Client: How does an antibody grip a site where greasy side chains lie among lysines, an arginine and exposed backbone? The target is a periplasmic protein from Campylobacter: MKYDNKEILYFPPLLSPQITINAGFNLYGKEKLAKYDPKPNARTITHKYYLRNLGEARKLENYFLSKQAMLKSFFIPSYKRDFLALDKQSAPIDAIDIQNTNGGYAVYNQSRFIFLPKYNFSTQIIDIRKDTKKDCEVMILKDTFKTDITADTLIMELINVRFDTDTFTLSKNGAVGYTTTLKFKEVFYE

The starting Fv, numbered sequentially along each chain, is: VH: QVQLQQPGAELVKPGASVKLSCKASGYDFTMYYINWVKQRPGQGLEWIGNIDNFDGYTNYNERFKSKATLTVDTSSSTAYMQLSSLTSDDSAVYYCARQDLDNPALEYWGQGTLVTVSA VL: EIVMTQAAPSVPVTPGESVSISCRSSKSLTNENGNTELYWFLQRPGQSPQLLIYRASNRYSGVPDRFSGSGSGTAFTLRISRVEAEDVGVYYCLQLEEYPYTFGAGTKLELK

Consultant: It has to cover nonpolar surface without leaving buried polar groups unpaired. All structures and binding effects here are computed, not measured. The starting Fv has no convincing placement on the target.

Client: What comes of heavy Met31Arg in CDR-H1 with light Asn31Tyr in CDR-L1?

Consultant: The modelled interface improves greatly, making this design the running best. A defined complex emerges, with heavy Arg31 against target Leu15 and Ser16, and light Tyr31 against target Lys172. Both side chains offer sizeable packing surfaces, but their contributions cannot be separated.

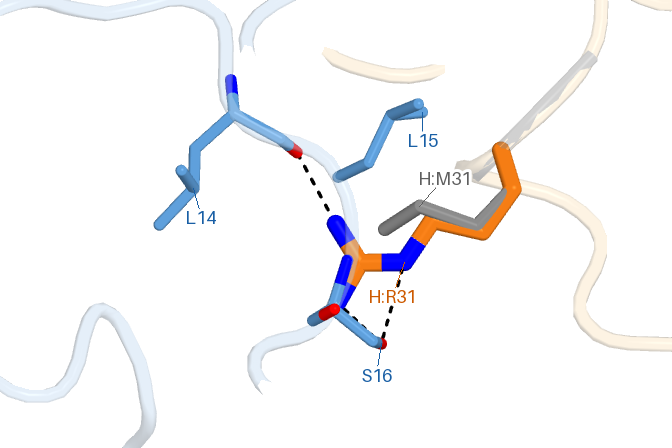
Heavy Met31Arg beside target Leu14, Leu15 and Ser16, with the old side chain gray, the new one orange and the target blue. Here and below, any dashes link polar atoms that lie close in one sampled model; only those that persist from model to model count as bonds in the text.

Client: And heavy Phe54Tyr in CDR-H2 with heavy Asp102Arg in CDR-H3?

Consultant: They are predicted to impair binding severely. In the running best, heavy Phe54 rests on target Pro13, while heavy Asp102 forms a salt bridge with target Lys48 and a hydrogen bond with target Thr179. The variant has no reliable placement. Arginine may repel the lysine, or the added hydroxyl may suit the proline poorly.

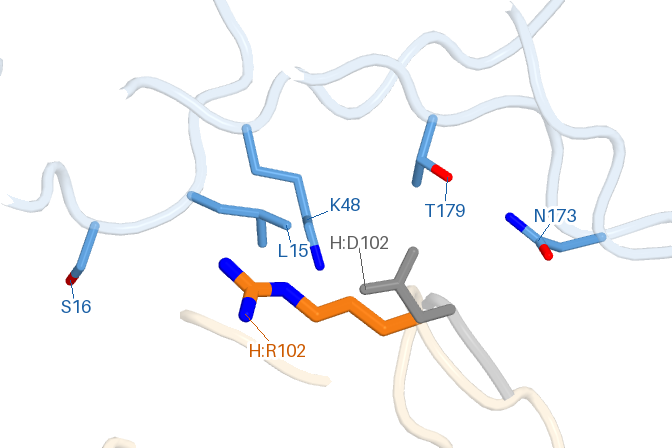
Heavy Asp102Arg overlaid on the earlier complex, near target Lys48 and Thr179.

Client: What about heavy Asp55Glu in CDR-H2 with light Tyr31Glu?

Consultant: Predicted binding is essentially unchanged, so neither is kept. Either acid at heavy 55 pairs with target Arg52. Light Glu31 still lies against target Lys172, adding a salt bridge to it and a hydrogen bond to the target's Gly174 backbone. The cost of stripping water from a carboxylate may cancel those gains.

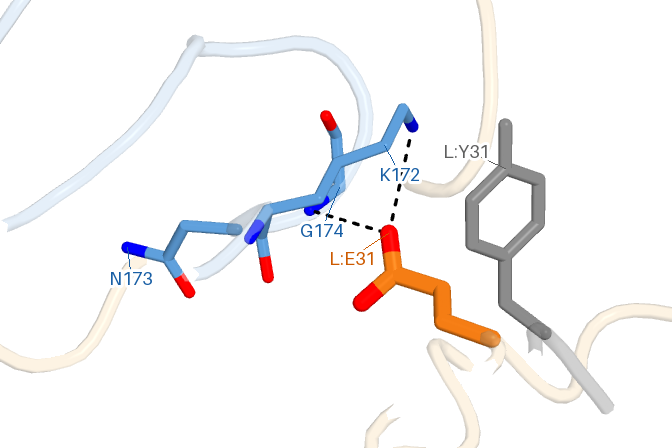
Light Tyr31Glu beside target Lys172, Asn173 and Gly174.

Client: Heavy Pro104Gln in CDR-H3 with light Glu37Thr in CDR-L1?

Consultant: The modelled interaction gets weaker. Glutamine keeps proline's contact with target Asn173 and bonds to its backbone, but heavy Leu101 loses its own hydrogen bond to that residue. The shorter light Thr37 only grazes target Gly174, where glutamate fits closely. Removing proline may also loosen the loop.

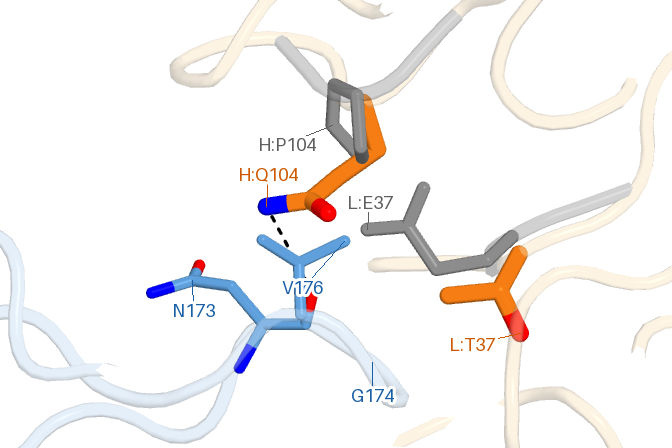
Heavy Pro104Gln and light Glu37Thr around target Asn173, Gly174 and Val176.

Client: How do heavy Leu101Thr in CDR-H3 and light Glu98Trp in CDR-L3 fare?

Consultant: The modelled interface deteriorates sharply, leaving no dependable complex. Threonine may be too small to replace leucine against target Tyr50. Light Glu98 only brushes target Ala175, but either substitution could be responsible.

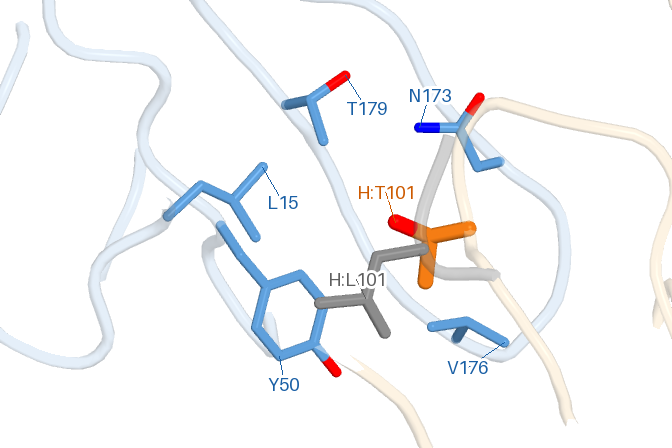
Heavy Leu101Thr overlaid on the earlier complex, near target Leu15, Tyr50 and Asn173.

Client: And heavy Asp52Gln in CDR-H2 with heavy Asp102Leu?

Consultant: The modelled interaction holds level, and the running best stands. Heavy 52 trades its salt bridge to target Arg52 for a hydrogen bond, while heavy 102 leaves target Lys48 and Thr179 to lean on target Leu15. Nonpolar packing may compensate for the lost charge pairs, or one substitution may offset the other.

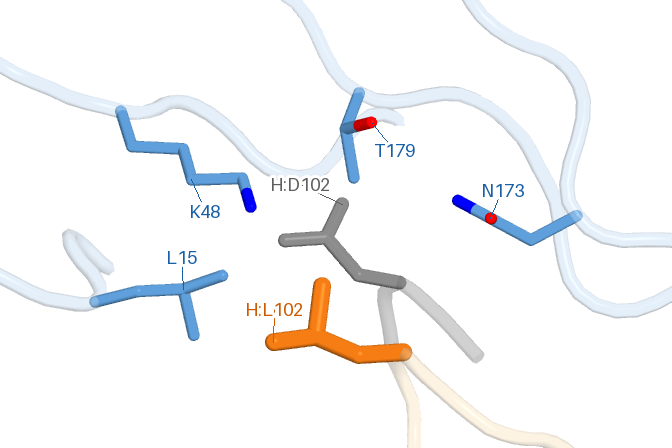
Heavy Asp102Leu among target Leu15, Lys48 and Thr179.

Client: What happens with heavy Arg31Ser plus light Tyr99Leu in CDR-L3?

Consultant: This design is predicted to impair binding greatly and finds no settled position. Both side chains shrink, plausibly sacrificing arginine's reach to target Leu15 and Ser16 and the ring's cover over target Ala175.

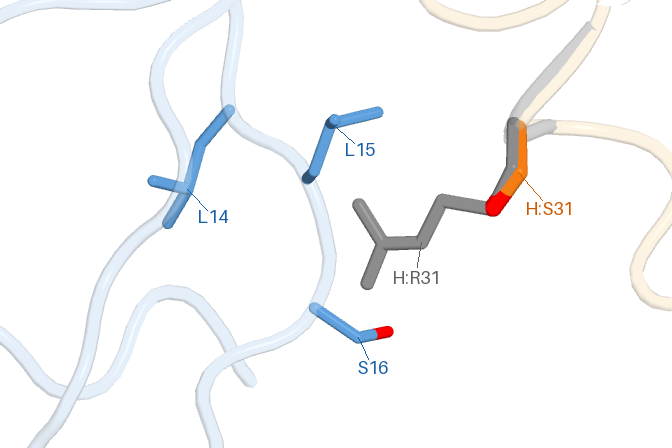
Heavy Arg31Ser overlaid on the earlier complex, near target Leu15 and Ser16.

Client: Light Glu98Val alone?

Consultant: The modelled interaction gets much weaker, with no credible placement. Glutamate's glancing contact with target Ala175 doesn't explain that. Since the tryptophan design also suffers, this position may need charge or polarity, perhaps to maintain the loop's shape.

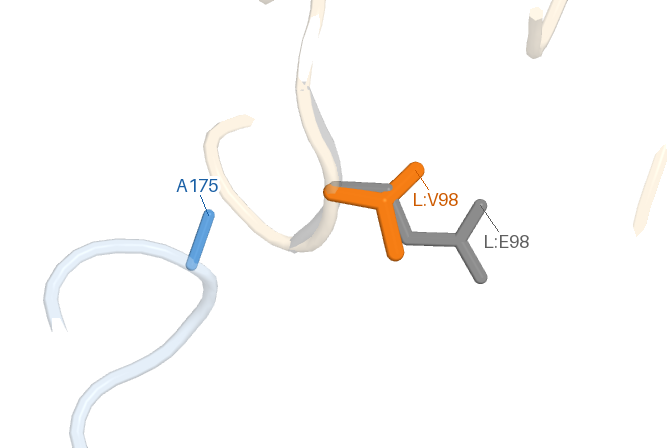
Light Glu98Val overlaid on the earlier complex, near target Ala175.

Client: What about heavy Arg31Phe with light Glu37Tyr?

Consultant: The modelled interface deteriorates badly, and the arrangement becomes uncertain. Rigid rings may fit poorly where flexible, charged side chains meet target Leu15, Ser16 and Gly174, though neither substitution can be singled out.

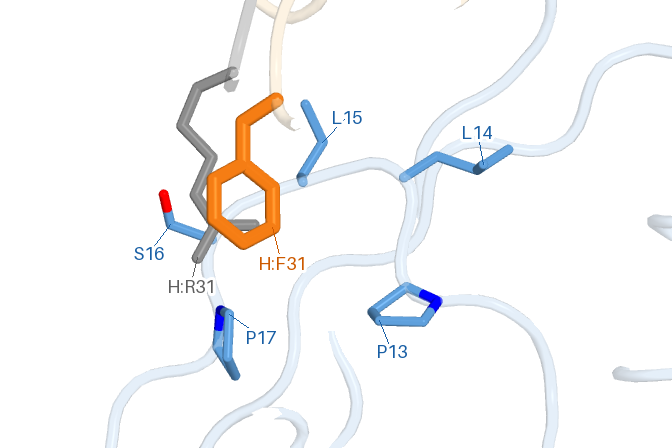
Heavy Arg31Phe beside the target stretch from Pro13 to Pro17.

Client: And heavy Phe54Tyr, now with heavy Asp102Gln?

Consultant: The pair is predicted to impair binding severely, again without a clear complex. Glutamine cannot keep the salt bridge to target Lys48, yet the design with leucine there manages without it. Suspicion therefore falls on the recurring tyrosine near target Pro13, although no design isolates it.

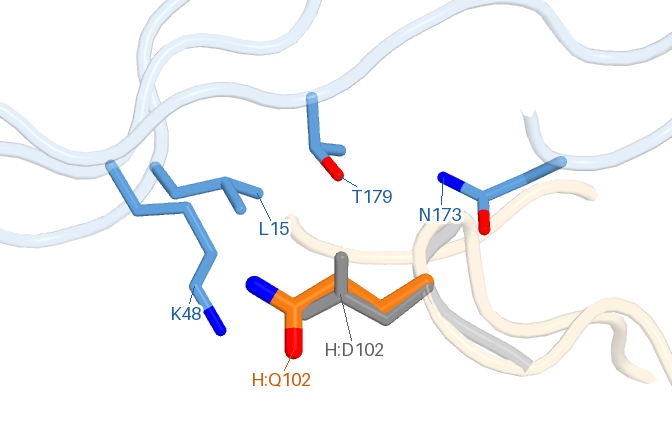
Heavy Asp102Gln overlaid on the earlier complex, near target Lys48 and Thr179.

Client: Heavy Asp52Leu by itself?

Consultant: The modelled interaction gets stronger, giving a new running best. Leucine gives up the salt bridge and only skims target Arg52 and Tyr50. Heavy Tyr33 loses its packing against target Tyr50, but heavy Phe54 gains target Pro12 and heavy Pro104 gains target Val176. With heavy Asp55 available for the arginine, a second acid may be unnecessary, and leucine may let its neighbours settle better.

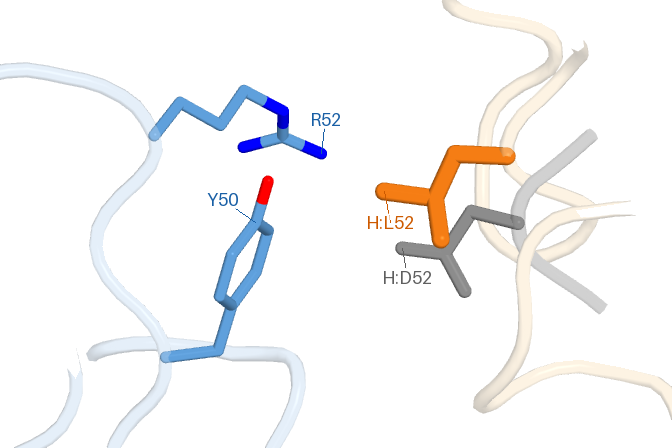
Heavy Asp52Leu beside target Tyr50 and Arg52.

Client: What does heavy Gln99Tyr in CDR-H3 do?

Consultant: The modelled interface deteriorates. Both residues contact target Val176, but with tyrosine, heavy Arg31 loses hydrogen bonds to the backbone of target Leu14 and Leu15, and heavy Phe54 leaves target Pro13. The bulkier ring may nudge the heavy chain out of position.

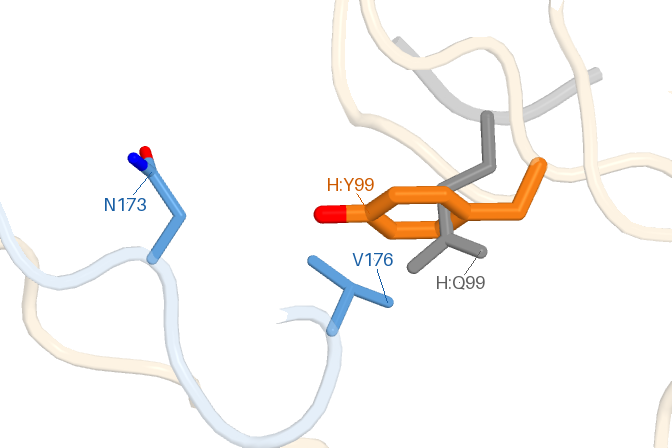
Heavy Gln99Tyr beside target Asn173 and Val176.

Client: And heavy Gln99Val?

Consultant: Predicted binding stays about the same, so glutamine remains. Valine scarcely reaches target Val176, suggesting that close contact here matters less than avoiding bulk.

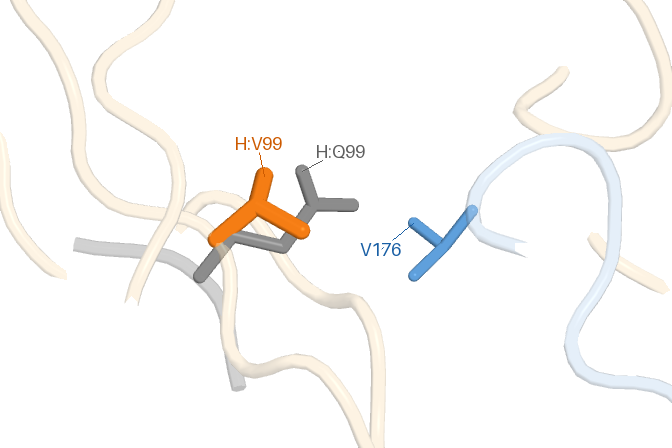
Heavy Gln99Val beside target Val176.

Client: How about heavy Thr30Glu in CDR-H1 with heavy Glu107Lys in CDR-H3?

Consultant: Together they are predicted to improve binding, and both join the running best. Neither position touches the target consistently, before or after, and heavy Asp102 loses its packing against target Thr179. The contacts leave this gain unexplained.

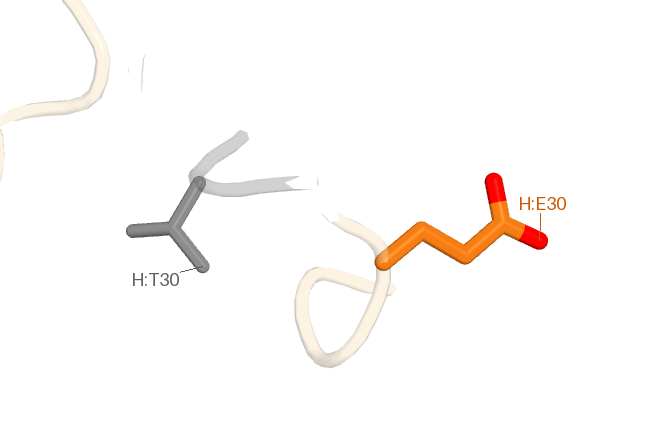
Heavy Thr30Glu, with no target residue close enough to draw.

Client: Heavy Leu101Tyr with light Glu98Phe?

Consultant: The modelled interaction gets far weaker. Tyrosine keeps leucine's contacts with target Leu15 and Tyr50, adding target Thr179 and a backbone hydrogen bond to target Asn173. However, heavy Phe54 loses target Pro12, and heavy Asp102 loses target Leu15. Light Phe98, like glutamate, hardly meets target Ala175, but the earlier valine result makes it a suspect.

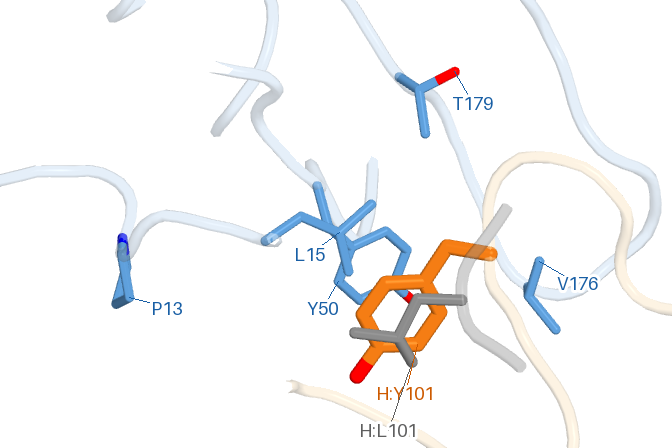
Heavy Leu101Tyr among target Leu15, Tyr50 and Thr179.

Client: Which design is best overall?

Consultant: The one carrying heavy Thr30Glu, Met31Arg, Asp52Leu and Glu107Lys with light Asn31Tyr. Its modelled interface improves greatly on the start, though confidence in that structure is moderate. Its sequence is: VH: QVQLQQPGAELVKPGASVKLSCKASGYDFERYYINWVKQRPGQGLEWIGNILNFDGYTNYNERFKSKATLTVDTSSSTAYMQLSSLTSDDSAVYYCARQDLDNPALKYWGQGTLVTVSA VL: EIVMTQAAPSVPVTPGESVSISCRSSKSLTYENGNTELYWFLQRPGQSPQLLIYRASNRYSGVPDRFSGSGSGTAFTLRISRVEAEDVGVYYCLQLEEYPYTFGAGTKLELK

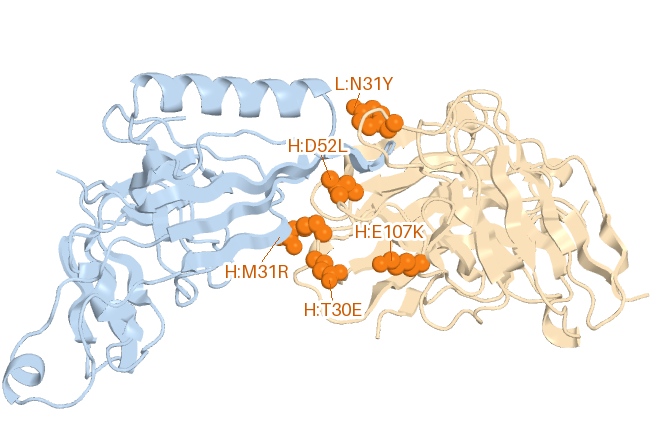
The final complex, with the target pale blue, the binder pale orange and the substituted side chains as orange spheres.

Client: So what does this target want from a binder?

Consultant: The predictions favor nonpolar packing flanked by selected acids. Heavy Phe54 covers target Pro12 and Pro13, heavy Leu101 meets target Leu15 and Tyr50, and heavy Pro104 sits against target Asn173 and Val176. Light Tyr99 and Tyr101 cover target Ala175, whose backbone bonds with those of light Leu96 and Glu97. Heavy Asp55, heavy Asp102 and light Glu97 pair with target Arg52, Lys48 and Lys172, respectively.

Single substitutions favor leucine over aspartate at heavy 52, glutamate over valine at light 98, and a modest size at heavy 99. Paired ones support, less certainly, heavy Arg31 with light Tyr31, heavy Glu30 with Lys107, and keeping light Glu37. The predictions discourage hydrophobic residues at light 98, tyrosine at heavy 99 and probably heavy 54, and assuming that another salt bridge means tighter binding.